# Designing a minibinder for a Bacteroidota pyrophosphokinase

The target is 2-amino-4-hydroxy-6-hydroxymethyldihydropteridine pyrophosphokinase from Bacteroidota.

Target sequence: MQKSYLLLGSNLGDKNHNLLKARTLIQSKEITLVRESAIYKTSPWGFDADEDFLNQVVEIATELDPMKLLNRLLEIEKQVGRKRKKIAGYQSRILDVDILFFGSQVINTPKIIIPHPRLHLRRFTLVPMNELAPDLMHPVLNKTIAQLLAECDDNMKVVRIFTSTK

Starting binder sequence: MSEVERDFERLEEFVDREFAKLYEYLERVQDELSPKEQYLLYMKRERRIMRNFNRMFRRFMKKNGFKNYNEVELFV

The two are predicted to dock like this:
């Protein structure tokens, strides 16, 4: 069993439902959902002008190796993020699931990069990650999540939300 | 193919080409670098590629009157 941290994200459709469905589908015989962060909202600047993005980090325990885990997560993305038509090139983000860490492994292949190469640049990743594992050491940067968050130059506002799912 | 679709295709080609060059380079030097060195090289180059792409994409959106990604997705 290896510990892994996943970032769930959604900026299109029923975002809370998309995240819930993802968490439900991730749980299997090979994958135990151990903990989940709160859900966080960002008001993105850059590409997206007014659409809120929801993010959540989950901690899992898994028997799958990183490549098998990635394949399972890609399948889950398809199940939640069904597309009706070809959308040329630039993809909607009904659901994204990223592997942030897989134990202390460092992997760099065309198919999989672990730790996620941009996690340290993104407050929407670091804030929920810091909630779950502030003392986790980044195996390449040799800094804790708390240290990475404190150094992060990203000024994006990241707001913890309470989901009202009545 | 419309002008917008052609412009968007150029953005896709840029990204594909830049990552192909990066992976080809990594393959050439993989025996000379540790796993951590390979990761750091990837991280540095990927950040540069994405910075350039983001600049090009913002220009594309401005040129074609898109306000956000969702409008682009619905159009293309």
């Amino acid at each position: 069993m290896q510990k892994s941290y996943l970032l769930l994200g959604s900026n299109l459709g029923d975002k809370n439902h998309n995240l819930l469905k993802a968490r439900t589908l991730i749980q299997s015989k090979e994958i135990t959902l151990v903990r989940e962060s709160a859900i966080y909202k960002t008001s993105p600047w850059g590409f997206d002008a007014d659409e809120d993005f929801l993010n959540q980090v989950v901690e899992i325990a898994t028997e799958l190796d990183p490549m098998k885990l990635l394949n399972r997560l890609l399948e889950i993305e398809k199940q939640v993020g069904r597309k009706r038509k070809k959308i040329a090139g630039y993809q909607s983000r009904i659901l994204d699931v990223d592997i942030l860490f897989f134990g202390s492994q460092v992997i760099n292949t065309p198919k999989i990069i672990i730790p996620h190469p941009r996690l340290h640049l993104r407050r929407f990743t670091l804030v929920p990650m810091n909630e779950l594992a502030p003392d986790l050491m980044h195996p390449v940067l040799n800094k804790t999540i708390a240290q990475l968050l404190a150094e992060c130059d990203d000024n994006m506002k990241v707001v913890r939300i309470f989901t009202s799912t009545k | 193919m419309s002008e917008v679709e052609r412009d968007f295709e150029r953005l896709e080609e840029f990204v594909d080409r830049e990552f192909a060059k990066l992976y080809e380079y990594l393959e050439r030097v993989q025996d000379e670098l540790s796993p951590k060195e390979q990761y750091l090289l990837y991280m540095k180059r990927e950040r540069r590629i994405m910075r350039n792409f983001n600049r090009m994409f913002r220009r594309f959106m401005k040129k074609n009157g898109f306000k956000n990604y969702n409008e682009v997705e619905l159009f293309v």

All structures and outcomes described here are computed predictions, and none comes from an experimental measurement.

## Binder helices 3 and 2

Trial 1 makes the edit E73Y in helix 3 of the starting binder, which serves as the first template, the best design so far. This binder has no reliably modelled position on the target, so E73 has no known partners. Predicted binding is unchanged, and the template stays. The variant cannot be placed with confidence either, so this exchange of an acid for an aromatic ring says little about what the target prefers.

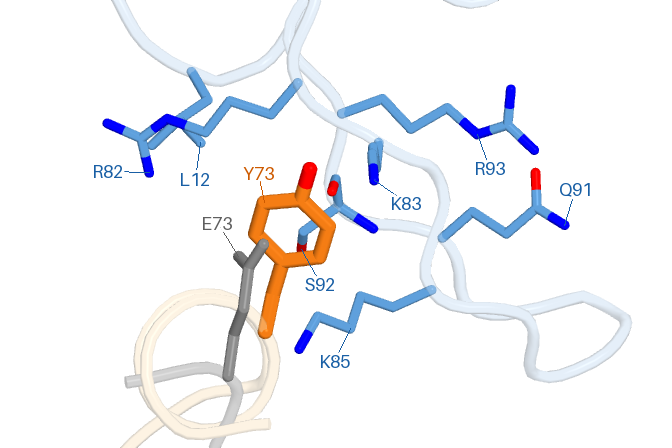
Close-up of E73Y near target K85, Q91, S92 and R93, with the old side chain in gray, the new one in orange and target residues in blue. The close-ups each come from a single predicted structure, whose polar contacts are dashed; the text goes by what most predictions agree on, which may be fewer bonds.

Trial 2 tests M43V in helix 2, where the methionine likewise has no contacts that can be trusted. The modelled interface improves, and M43V enters the template. The binder now has a defined pose, with V43 resting against target P117. Valine is shorter and less flexible than methionine, and it may let the helix settle closer to the nonpolar proline ring. Without a dependable earlier pose to compare, that remains an inference.

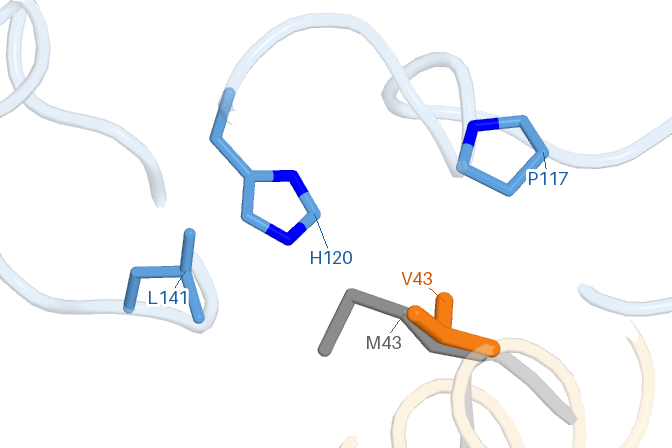
Close-up of M43V with target P117, H120 and L141.

## The start of helix 2

Trial 3 introduces K36I. In the template, binder K36 forms a hydrogen bond with the backbone of target P139 and lies against target V140. The variant comes out behind in the prediction, so the lysine is kept. With I36, the complex can no longer be modelled confidently. Lysine offers both a hydrocarbon stem for packing and an amino group that can reach a backbone carbonyl. Isoleucine supplies only the nonpolar part, which suggests that the hydrogen bond helps hold this end of the helix in place.

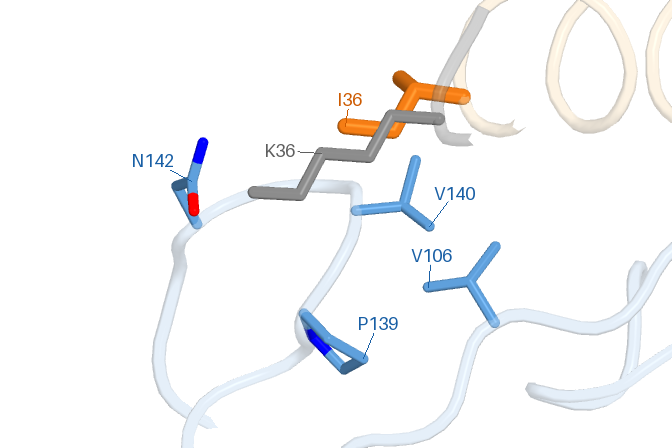
Close-up of K36I with target V106, P139, V140 and N142.

Trial 4 changes the neighbouring position with P35I. Binder P35 only grazes target V106. Predicted binding is improved, and the edit is carried forward. I35 packs properly against V106, probably because its branched side chain reaches farther than the proline ring. Hydrogen bonds also appear at distant sites, from binder N54 to target Y90 and from binder N70 and E73 to target S92, so some of the gain may come from a better seating of the whole binder. Isoleucine has now had opposite effects at adjacent positions: what a side chain replaces matters as much as what it brings.

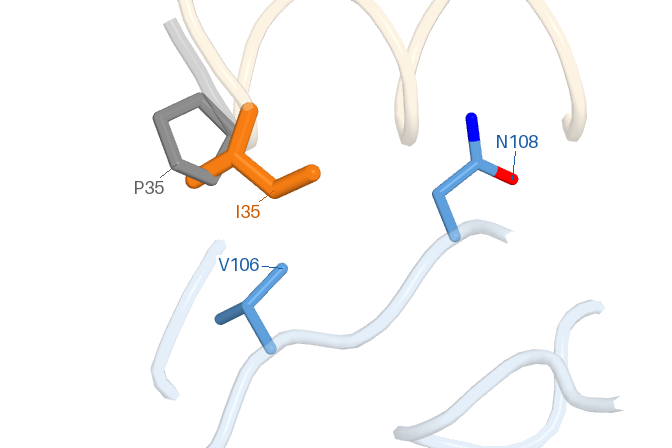
Close-up of P35I with target V106 and N108.

## Around the target loops at W45 and I87

Trial 5 moves to helix 1 with F8Y, where the binder's phenylalanine leans on target I87. The prediction shows no appreciable difference, and F8 stays. Y8 packs on I87 too, as might be expected when the ring is preserved, and its hydroxyl finds no hydrogen-bond partner on the target. Elsewhere, binder N70 trades its hydrogen bond with target S92 for one with target E51.

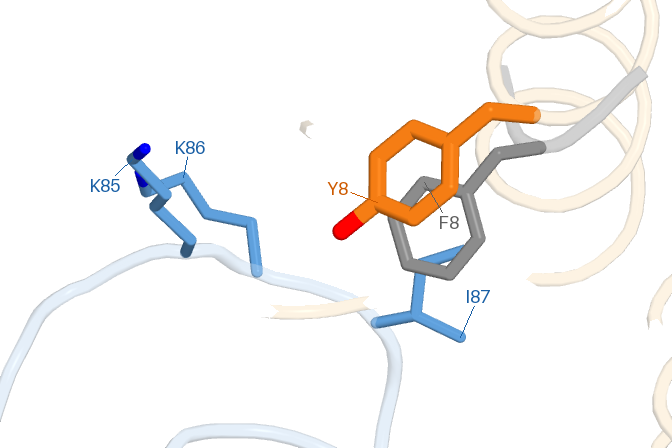
Close-up of F8Y with target K85, K86 and I87.

Trial 6 places N68E in the binder loop leading into helix 3. N68 makes only glancing contact with target A49 and D50. Predicted binding is unchanged, and the edit is not adopted. E68 just brushes target W45, and the binder shifts on the target. Binder V4 and F60 now meet target I87, and binder V72 meets target F124. In exchange, binder E12 leaves I87, while binder N54 loses its hydrogen bond to target Y90 and binder Y69 loses its packing there. These gains and losses appear to cancel, so new contacts alone are weak evidence of a better design.

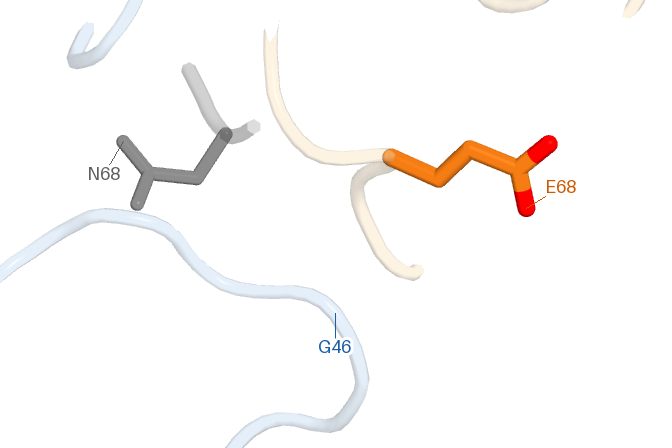
Close-up of N68E near target G46, with the old binder laid onto the new pose.

Trial 7 combines R48K + F57Y in helix 2. Binder R48 has no persistent partner on the target, whereas F57 sits against target W45 and Y90. The pair comes out level with the template and is set aside. K48 keeps the positive charge and still makes no lasting contact. Y57 fails to maintain the aromatic packing, and the hydrogen bond from binder E73 to target S92 also disappears. The contacts do not explain why these losses cost so little.

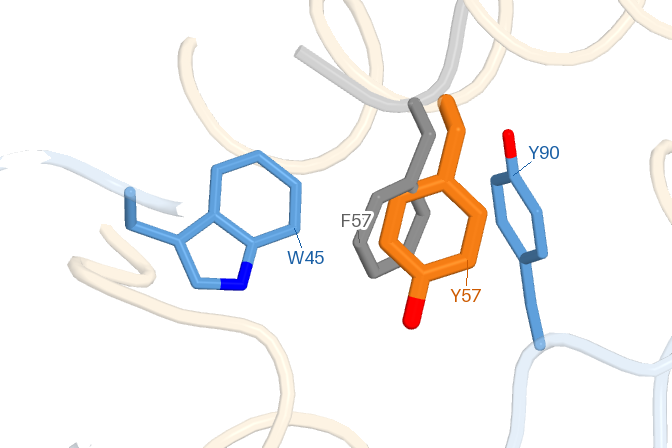
Close-up of F57Y with target W45 and Y90.

Trial 8 returns to E73Y, this time in a template where binder E73 both touches target S92 and hydrogen-bonds to it. The modelled interface neither improves nor deteriorates, so the glutamate remains. Y73 gives up the hydrogen bond but packs against S92 and target K85. The broader surface of the ring may be making up for the lost polar interaction.

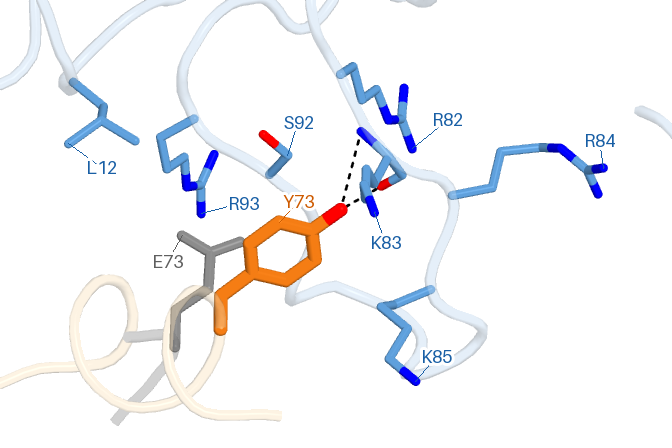
Close-up of E73Y with target K83, R84, K85, S92 and R93.

## The target segment from V106 to R118

Trial 9 pairs Y39W + E46Y in helix 2. Binder Y39 nestles among target V106, I113, I114, P115, H138 and V140, and hydrogen-bonds to the backbone of target P115 and H116. Binder E46 lies against target R118 and forms a salt bridge with it. Predicted binding is sharply reduced, and both original residues are retained. The variant has no trustworthy pose. Tryptophan is bulkier than tyrosine and lacks its hydroxyl, so it may fit the pocket at position 39 poorly, while tyrosine at 46 removes the charge that pairs with R118. Either edit, or both, could be responsible.

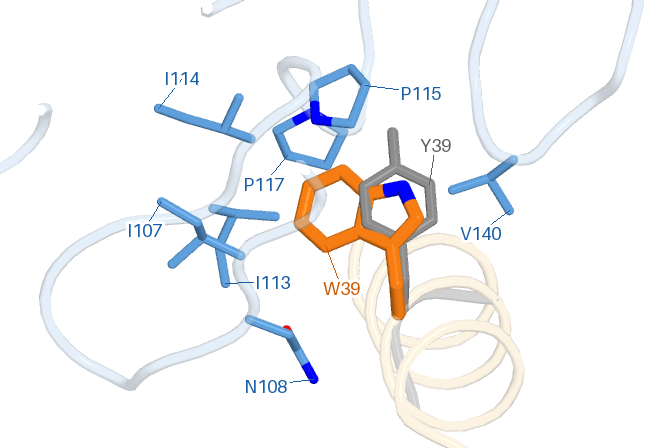
Close-up of Y39W with target I113, I114, P115 and V140, with the variant laid onto the earlier design's pose.

Trial 10 makes the single edit Y23W in helix 1, where the binder's tyrosine rests on target P110. This variant comes out far ahead in the prediction and becomes the template. W23 keeps the contact with P110 and extends across target N108, T109 and I113, although binder E12 loses its contact with target I87. The likely explanation is that the larger indole ring covers a patch that tyrosine only partly reaches. Unlike Y39, which is already closely surrounded, Y23 seems to have had unused target surface beside it.

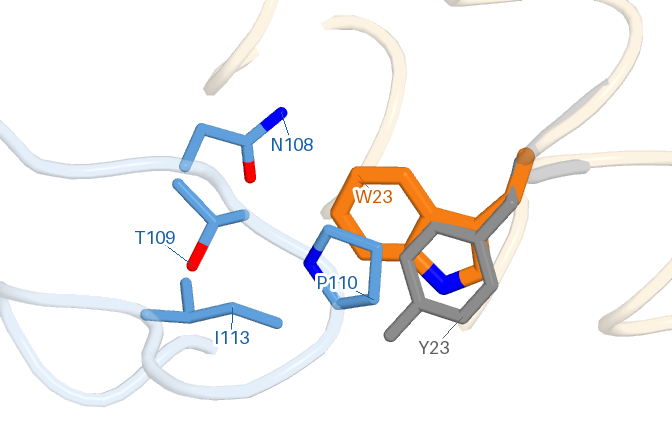
Close-up of Y23W with target N108, T109, P110 and I113.

## Contacts across the three binder helices

Trial 11 applies E73Y to the new template, in which binder E73 only skims target I87. Predicted binding holds steady, and the edit is not taken up. Y73 packs on target S92, but the contact brings no evident benefit. Across the backgrounds tested, the prediction shows no preference between an acid and an aromatic ring here.

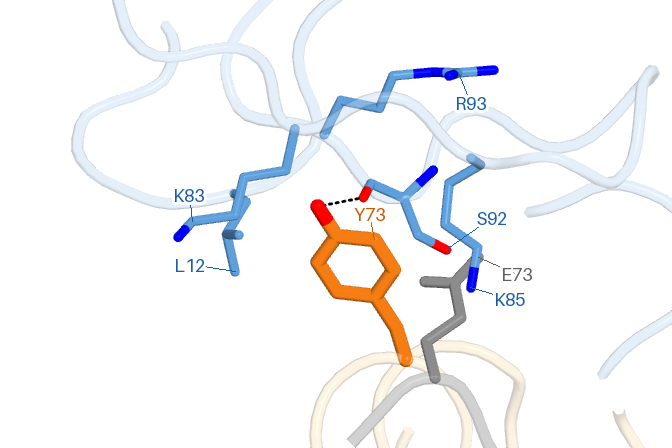
Close-up of E73Y with target K83, K85, S92 and R93.

Trial 12 brings together E46K + M61V in helix 2. Binder E46 packs against target P117 and R118 and keeps its salt bridge to the arginine, while M61 has no consistent contact with the target. The modelled interface deteriorates severely, so the template stands. No confident placement is found for the variant. Lysine puts a positive charge where an acid faced R118, making repulsion a plausible cause, in keeping with the loss of that acid in trial 9. M61V could also contribute, for instance by weakening the helix, since valine favors helices less than methionine does.

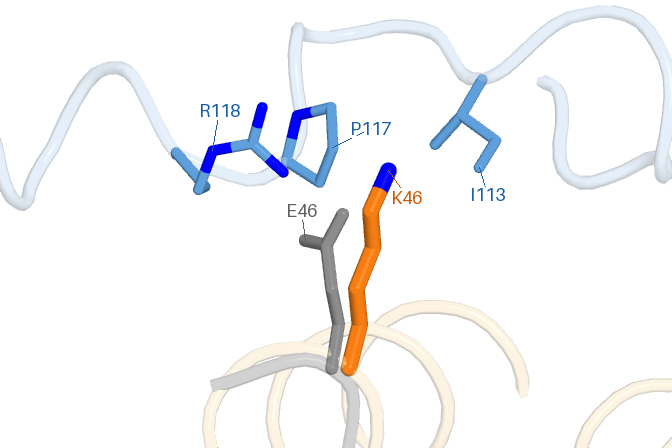
Close-up of E46K with target I113, P117 and R118, with the variant laid onto the earlier design's pose.

Trial 13 revisits F8Y, now that binder F8 has no stable contact with the target. The variant finishes even with the template in the prediction, and phenylalanine is kept. Y8 does not engage the target either. Whether or not this ring reaches target I87, an added hydroxyl appears to make little difference.

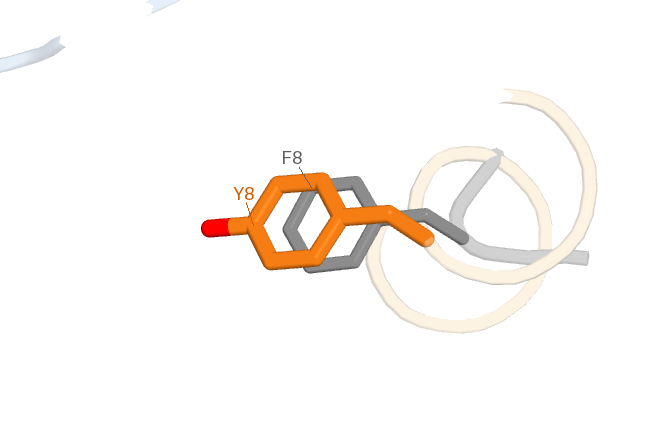
Close-up of F8Y, with no target residue near enough to be drawn.

Trial 14 tests E46D + N68S. Binder E46 has its salt bridge to target R118 and packs on both that residue and target P117, while binder N68 lightly touches target D48. Predicted binding is improved, and both edits join the template. The shorter D46 lets go of P117 but preserves the packing and salt bridge with R118. S68 sits against target E51, and binder M50 gains a contact with R118. A shorter acid may draw the arginine closer to the helix, or the small serine may let the loop fit more snugly; the trial cannot separate the two. Still, of the variants tried at position 46, only the one that keeps a negative charge retains a well-defined pose.

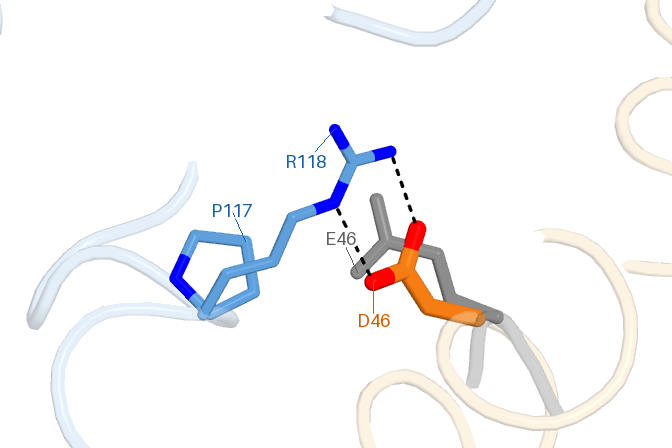
Close-up of E46D with target P117 and R118.

Trial 15 makes F53K + R58E in helix 2. Binder F53 packs against target I87, A88 and Y90, and R58 has no regular partner on the target. Predicted binding is essentially unchanged, and neither edit is carried forward. K53 keeps only the contact with A88, E58 stays clear of the target, and binder L11 now reaches A88 as well. The lysine's hydrocarbon stem and the new leucine contact may partly stand in for the lost ring.

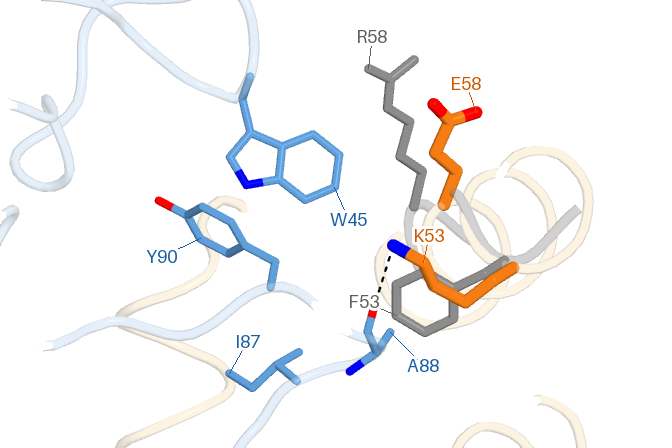
Close-up of F53K + R58E with target W45, I87, A88 and Y90.

## What the target wants from a binder

The best design overall is the template from trial 14, carrying Y23W + P35I + M43V + E46D + N68S. It comes out far ahead of the starting binder in the prediction, and its interface is modelled with confidence.

Final binder sequence: MSEVERDFERLEEFVDREFAKLWEYLERVQDELSIKEQYLLYVKRDRRIMRNFNRMFRRFMKKNGFKSYNEVELFV

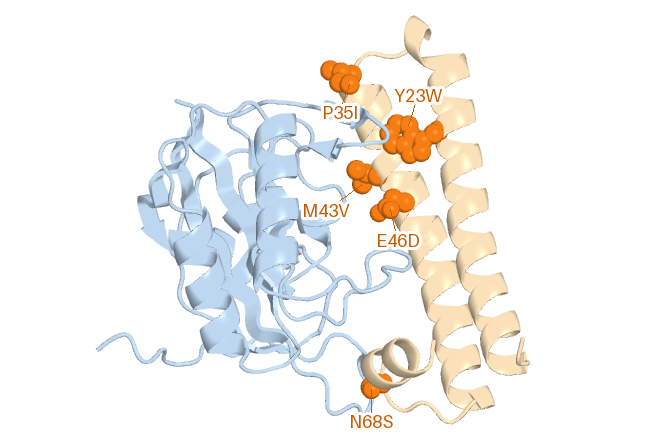
The whole final complex, with the target in pale blue, the binder in pale orange and the side chains that differ from the start as orange spheres.

The predictions favor nonpolar side chains sized to their sites along the target's V106 to P117 stretch. Binder position 23 does best with a broad tryptophan ring over target N108, T109, P110 and I113, position 35 with isoleucine against target V106, and position 43 with a compact valine against target P117. These preferences each rest on a single edit.

Polar anchors accompany this packing. The models favor keeping binder K36 for its hydrogen bond to the backbone of target P139, binder Y39 for its pocket and its bonds to the backbone of target P115 and H116, and an acid at binder position 46 opposite target R118. The support for Y39 and the acid comes from paired edits, as does that for a small serine at binder position 68.

On the other side of the final modelled interface, binder F53, N54, F57, M61, Y69 and N70 engage the target loops around W45, E51 and I87 to S92. This region looks more forgiving: the edits tried at binder positions 8, 53, 57 and 73 leave predicted binding about the same, though Y69 and N70 are untested.

The predictions argue against replacing the lysine at binder position 36 with a purely nonpolar side chain. They also counsel caution about enlarging the residue at binder position 39, or removing or reversing the negative charge that faces target R118.